Client: The target is a HicB family antitoxin from a type II toxin-antitoxin system of Porphyromonas, with this sequence: MNTITAHIEGTKSKGFAIYANAFDSVIATDGKTVAEAQANFREAIETTALSYEETGDNDIAQALREAEVEYIYDVSALFSLFKDINASQFIKRTSISNETLRQWRAGQKVPKHRLQEVESAIHQLAEELRAVRLR

The starting design is a 66-residue minibinder: DEEVVKELAEELKKTEDLDEAKRYFPEAMREAREIVEKGGLSAELAKIINEVRKFYRRVLRKAKKR

Predicted structure:
């Protein structure tokens, strides 16, 4: 395993959860900020590696320690991370309804092409913000 | 099925023996992975997983002192 794909989700407590599946284990943690959750996640990787060592699976432990981590945000984390963005107003930039967005924020899976639509809308907003001049 | 992970977490919290902890921790993580693969990660399951990991880390630290 050369890459651990870690999913960042928003939590009801307005923090973040991170999880990944690795071998026959799950690695999960949380934090009040993304940075805190990411630091805790790296500690969780080491704990998982130590567990594999204790059961004699040293190759797995080494693979976990050497793996690169790729973080992927879900939609729930997006609006928890960027609280300056009003989710119901933002979604008007897309073809997605507020009801659909509410279901996604509650944990319903998001189709890949819809994720791409949300991501594109975020990038367009970023370009608009960068272009702002105050006079 | 979250109940199975919860029971394993309770057993891990009760144990002070490294050998028992080494059995409980990977078993709890394997059960949790099966739940996540079938239905995704819930906030409650994430908290349980994190607690189990922290407790296991403490047991490992105690064992290093021996």
């Amino acid at each position: 395993m050369n890459t651990i794909t870690a999913h960042i989700e928003g939590t009801k407590s307005k923090g973040f959860a991170i999880y990944a599946n690795a071998f026959d284990s799950v690695i999960a943690t949380d934090g009040k900020t993304v940075a805190e959750a990411q630091a805790n996640f790296r500690e969780a990787i080491e704990t998982t590696a130590l567990s594999y060592e204790e059961t004699g699976d040293n190759d797995i432990a080494q693979a976990l320690r050497e793996a690169e981590v790729e973080y992927i945000y879900d939609v729930s984390a997006l609006f928890s991370l960027f609280k300056d963005i009003n989710a119901s107003q933002f979604i008007k930039r897309t073809s997605i309804s507020n009801e659909t967005l509410r279901q996604w924020r509650a944990g319903q899976k998001v189709p890949k092409h819809r994720l791409q639509e949300v991501e594109s809308a975020i990038h367009q907003l970023a370009e608009e913000l960068r272009a702002v001049r105050l006079r | 099925d979250e109940e199975v992970v919860k029971e394993l977490a309770e057993e891990l919290k009760k144990t002070e023996d490294l050998d028992e902890a080494k059995r409980y921790f990977p078993e709890a993580m394997r059960e949790a992975r099966e739940i996540v693969e079938k239905g995704g990660l819930s906030a409650e399951l994430a908290k349980i997983i994190n607690e189990v990991r922290k407790f296991y880390r403490r047991v490992l630290r105690k064992a290093k002192k021996r």

Where does it sit?

Consultant: Its second and third helices lie across target strands and loops, including Y19, N21 and F23 to D30, and a helical face around T47, S51 and E54. All structures and effects here come from prediction, with no binding measured.

Client: Each candidate puts replacements into the reference, the best binder so far. In helix 2, K22 packs against target E54 and forms a salt bridge with it, while R61 in helix 3 grazes target E43. Any predicted binding penalty from K22R/R61D?

Consultant: None, and no bonus either, so the starting design remains the reference. R22 keeps both interactions with E54, and D61 has no lasting contact. Either positive side chain seems to serve at 22.

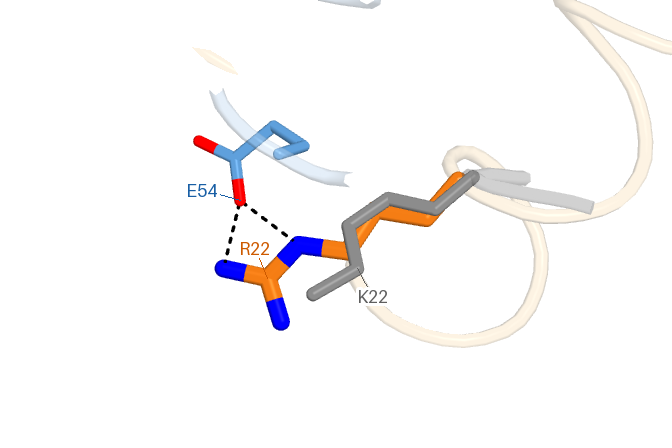
K22R beside target E54, with the old side chain gray, the new one orange and target residues blue. Only one of the repeated predictions is pictured each time, with dashes for its possible hydrogen bonds; the text goes by what most predictions agree on, which may be fewer bonds.

Client: D19, in binder helix 2, has no steady hold on the target. Does predicted binding rise after D19E?

Consultant: No, it stays flat, and D19 is kept. The glutamate is no more engaged. Elsewhere, binder R33 gains packing on target V26 but loses its hydrogen bond to the S25 backbone, and binder R53 loses one to target T29, with little net effect.

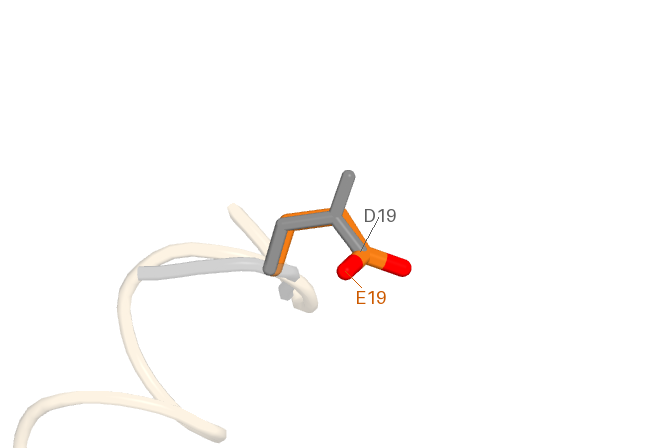
D19E, with no target residue near enough to draw.

Client: A32, also in helix 2, only brushes target V26. What is the expected impact of A32M?

Consultant: Modelled binding strength is essentially unaffected, so the reference stands. Methionine also just brushes V26, and binder R33 and R53 shift as they do with D19E. The extra bulk apparently finds nothing to fill.

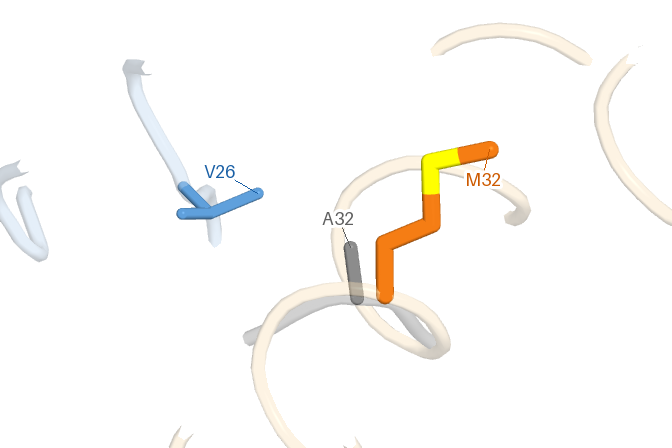
A32M near target V26.

Client: Its neighbour R33 lies against target N21, F23, D24 and S25, hydrogen bonding to the backbone of F23 and S25. Any penalty from R33Q?

Consultant: Yes, a predicted penalty, and R33 stays. The candidate cannot be placed reliably on the target. Glutamine can hydrogen bond, but it is shorter and neutral, so it probably suits the backbone oxygens and nearby acidic D24 less well.

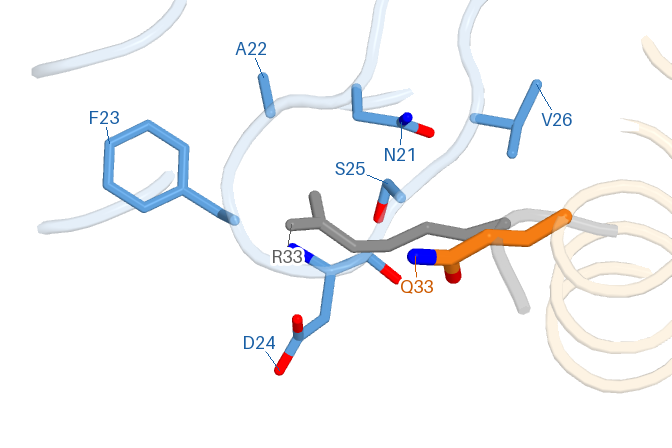
R33Q beside target residues N21 through V26.

Client: Y56 in helix 3 rests on target T47 and S51, and A32 still skims V26. Does modelled binding rise after A32D/Y56S?

Consultant: No, it falls, and neither is kept. No dependable binding arrangement emerges. Serine gives up the ring's broad surface, and aspartate brings a charge near hydrophobic V26. Either could be responsible, and this candidate cannot separate them.

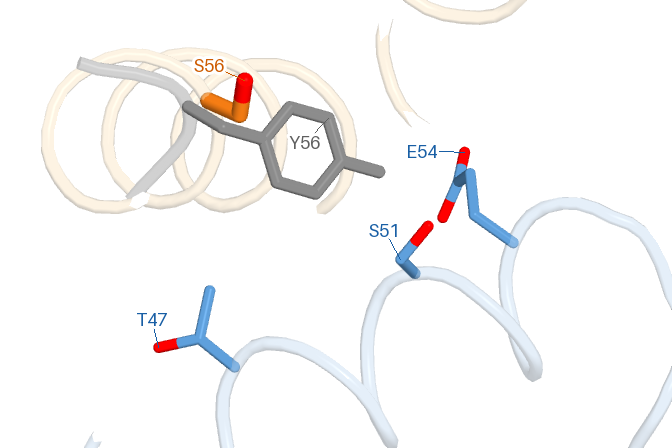
Y56S with target T47, S51 and E54.

Client: F25 in helix 2 packs against target S51. How does F25Y affect predicted binding strength?

Consultant: It is about the same, so F25 remains. Tyrosine covers S51 and also touches T47. The shared ring likely does the work, with room for a hydroxyl but no evident reward.

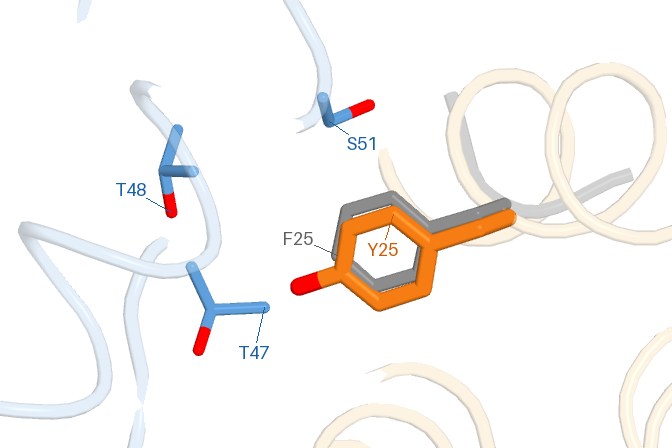
F25Y with target T47, T48 and S51.

Client: Back to binder Y56, on target T47 and S51. Any penalty from Y56H alone?

Consultant: Yes, computed binding suffers, and tyrosine stays. The candidate's position on the target becomes uncertain. Histidine's smaller, more polar ring probably covers this helical face less well.

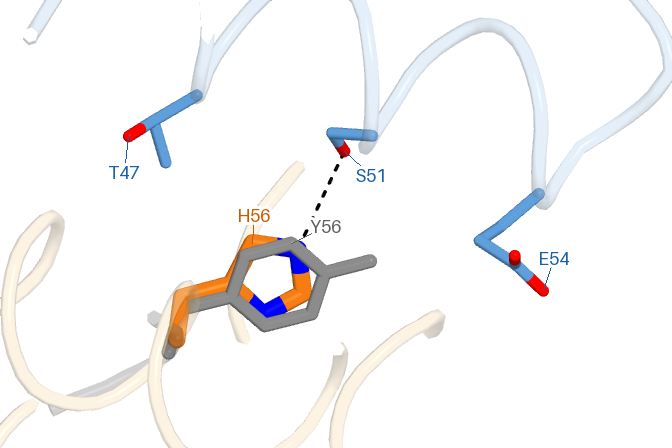
Y56H with target T47, S51 and E54.

Client: K14 in helix 1 makes no lasting target contact. N50 in helix 3 packs on target T29 and hydrogen bonds to T29 and D30. Does expected binding rise after K14Q/N50K?

Consultant: Yes, it rises, and this becomes the reference. K50 trades those contacts for a salt bridge with D30, Q14 stays off the interface, and binder R33 loses its bond to the target S25 backbone. The new charge pair is a plausible cause, but the replacements arrive together, so neither can take the credit.

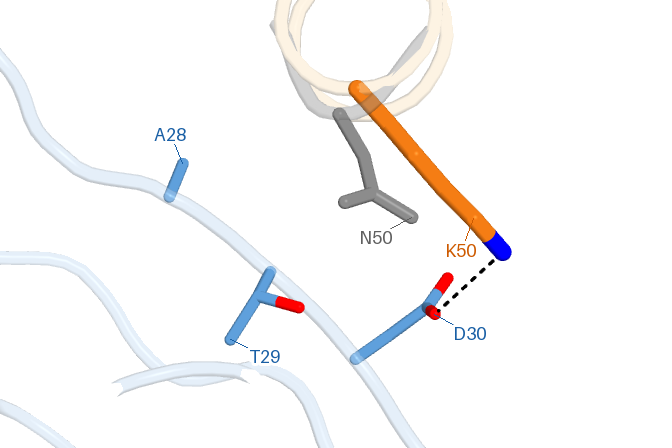
N50K with target A28, T29 and D30.

Client: In this reference, Y56 still lies over target T47 and S51. What is the predicted impact of Y56T?

Consultant: Binding strength is expected to decrease sharply, so it is dropped. No trustworthy placement is found. Threonine is short, and its branching is unfavorable in helices. Together with the histidine result, this suggests that the position needs a large packing surface.

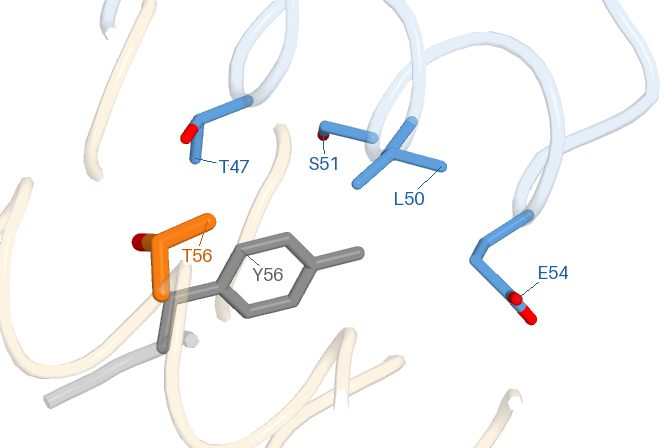
Y56T laid onto the earlier design's pose, with target T47, L50, S51 and E54.

Client: E37 in helix 2 makes glancing contact with target N21. Any penalty from E37R?

Consultant: Yes, a modelled penalty, so E37 is retained. Arginine finds no steady partner on the target. So faint a lost contact hardly explains the result, though placing another positive charge one turn from binder R33 might matter.

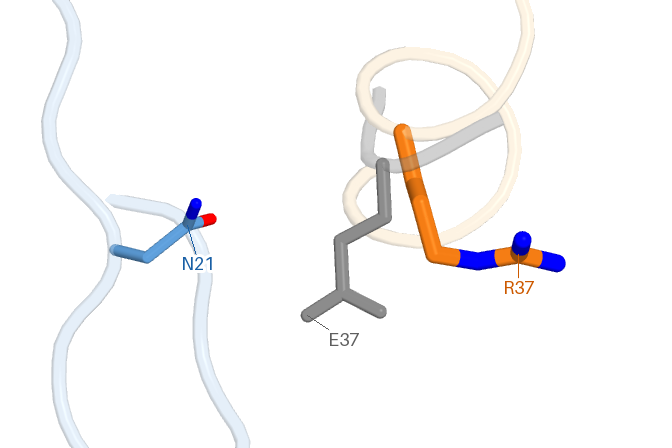
E37R near target N21.

Client: R33 now packs on target N21, D24, S25 and V26, with a hydrogen bond to the F23 backbone. Does computed binding rise after R33Y?

Consultant: No, it falls steeply, and arginine stays. The candidate has no convincing fit to the target. Tyrosine is large but rigid and uncharged, so, as with glutamine, the missing feature may be a positive charge on a long, flexible arm.

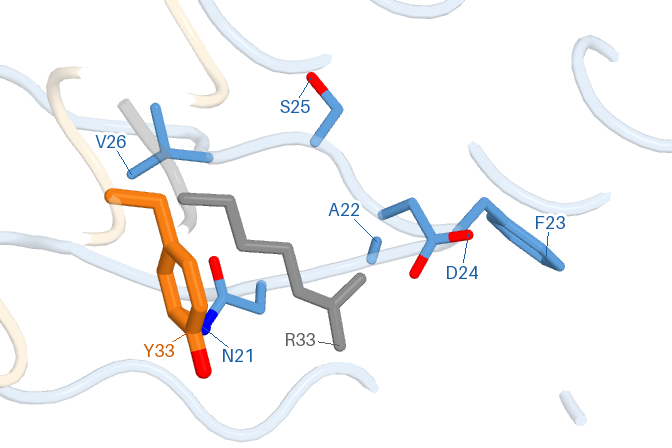
R33Y beside target residues N21 through V26.

Client: R30 in helix 2 starts out in a salt bridge with target D24, but only grazes it in the present reference. What does R30S do to predicted binding strength?

Consultant: It increases, making this the new reference. Serine has the same marginal contact with D24, so the contacts don't explain the gain. The original salt bridge appears dispensable.

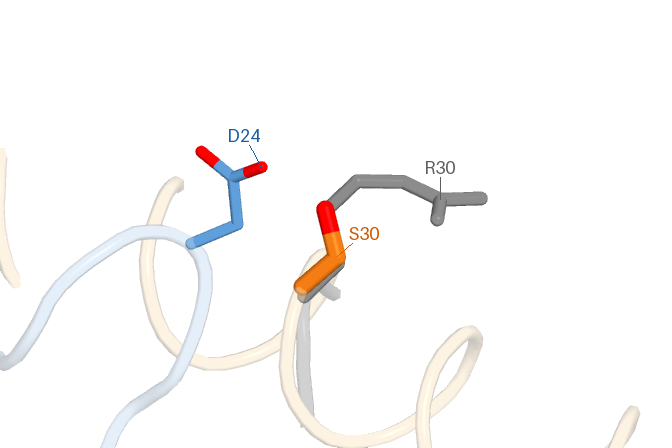
R30S near target D24.

Client: K50 in helix 3 packs against target D30 and pairs with its charge. Any penalty from K50E?

Consultant: Yes, a large predicted one, and K50 is kept. The model no longer settles on a bound arrangement. Glutamate probably turns attraction to D30 into repulsion. That fits a position where neutral asparagine is workable and lysine forms a salt bridge.

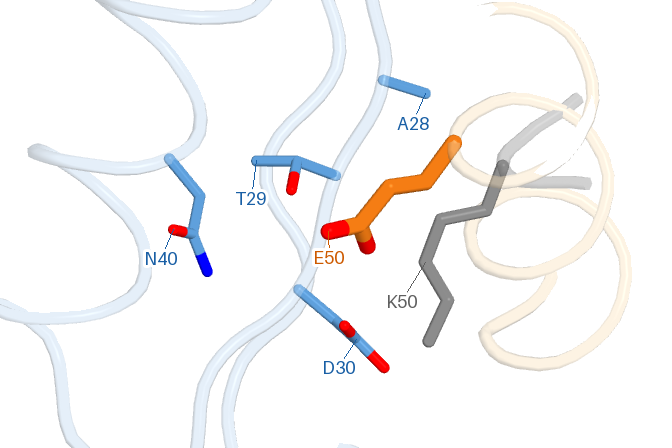
K50E with target A28, T29, D30 and N40.

Client: F25 in helix 2 now contacts both T47 and S51 of the target. Does modelled binding rise after F25L?

Consultant: No, it drops heavily, so phenylalanine remains. Where this candidate would sit is unclear. Leucine is hydrophobic too, yet tyrosine is the tolerated substitute, which suggests that the reach and flat shape of a ring matter here.

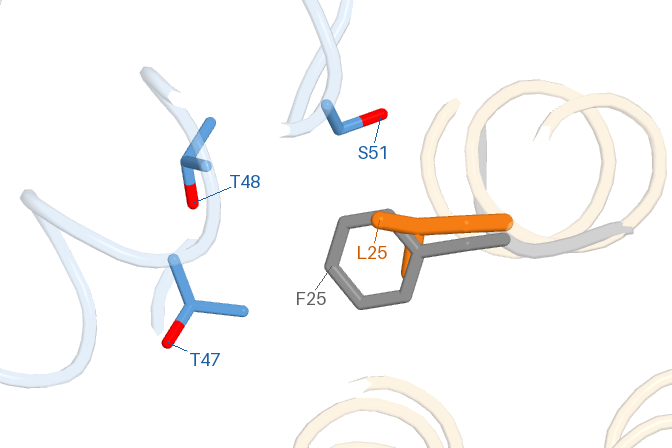
F25L laid onto the earlier design's pose, with target T47, T48 and S51.

Client: A46 in helix 3 has no consistent contact with the target. What is the expected impact of A46L?

Consultant: Predicted binding strength increases, and this is now the reference. Leucine packs on target A28, T29 and D30, probably covering strand surface that alanine cannot reach. Binder L41 also gains contact with target A28 and binder L60 with target E54, while binder I49 loses target V26.

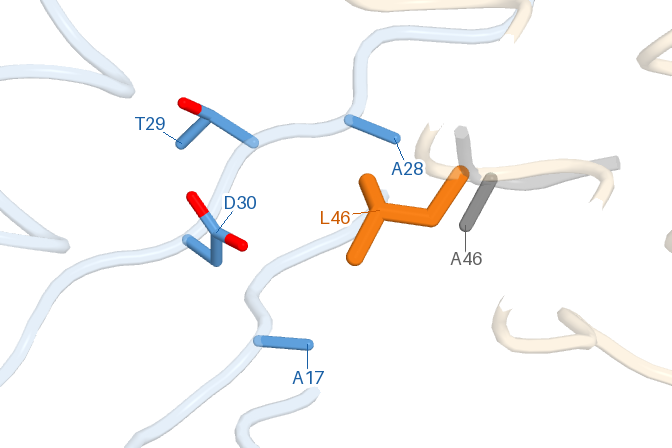
A46L with target A17, A28, T29 and D30.

Client: R33 still touches target N21, D24, S25 and V26 and bonds to the F23 backbone. Any penalty from R33K?

Consultant: None is predicted, and no bonus either, so the reference keeps R33. Lysine preserves all those contacts, although binder R57 stops packing on target E43. Set against glutamine and tyrosine, this supports the need for a long, positive side chain.

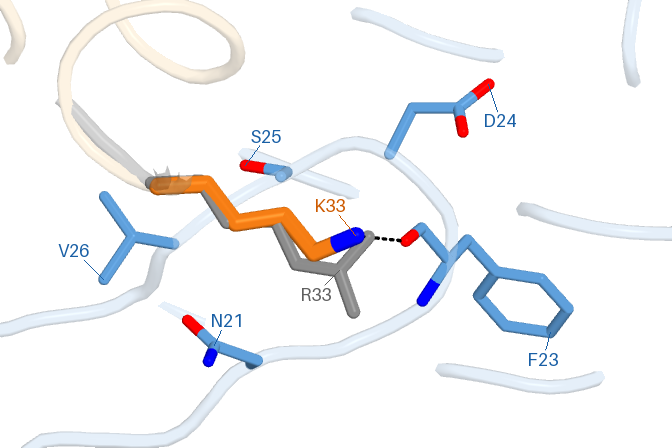
R33K with target N21, F23, D24, S25 and V26.

Client: Which design comes out best overall?

Consultant: The one carrying K14Q/R30S/A46L/N50K: DEEVVKELAEELKQTEDLDEAKRYFPEAMSEAREIVEKGGLSAELLKIIKEVRKFYRRVLRKAKKR

Its predicted binding is far better than the starting design's, and its interface is modelled with confidence.

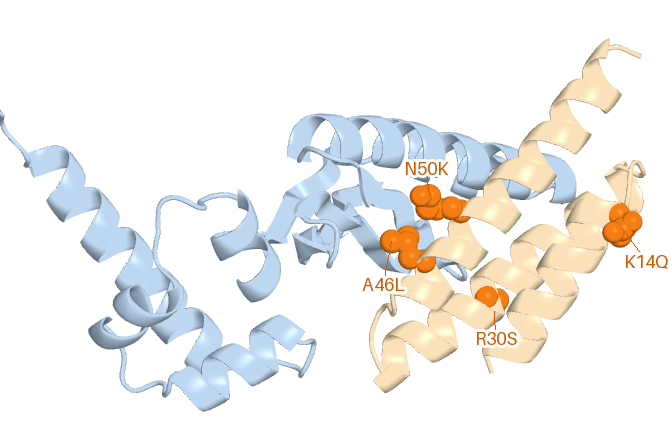
The whole final complex, with the target pale blue, the binder pale orange and side chains that differ from the start as orange spheres.

Client: What does this target want from a binder?

Consultant: The predictions favor large aromatic rings over target T47 and S51: phenylalanine or tyrosine at binder position 25, and tyrosine at 56. They favor arginine or lysine at 33, against the target's F23 and D24 loop. Along the strand from A28 to D30, they favor leucine at 46 for packing and lysine at 50 opposite the acid, though the lysine's gain is seen only alongside Q14. Serine is preferred to arginine at 30, for unclear reasons.

Binder R53 and R57 also carry the modelled interface, with R53 hydrogen bonding to target A28 and T29, and R57 to E43 and T47. Binder M29, V36, L41, I49 and L60 add packing. None of these is varied, so their preferences remain open.

The predictions argue against leucine at 25, smaller side chains at 56, glutamine or tyrosine at 33, arginine at 37, and a negative charge at 50 facing target D30.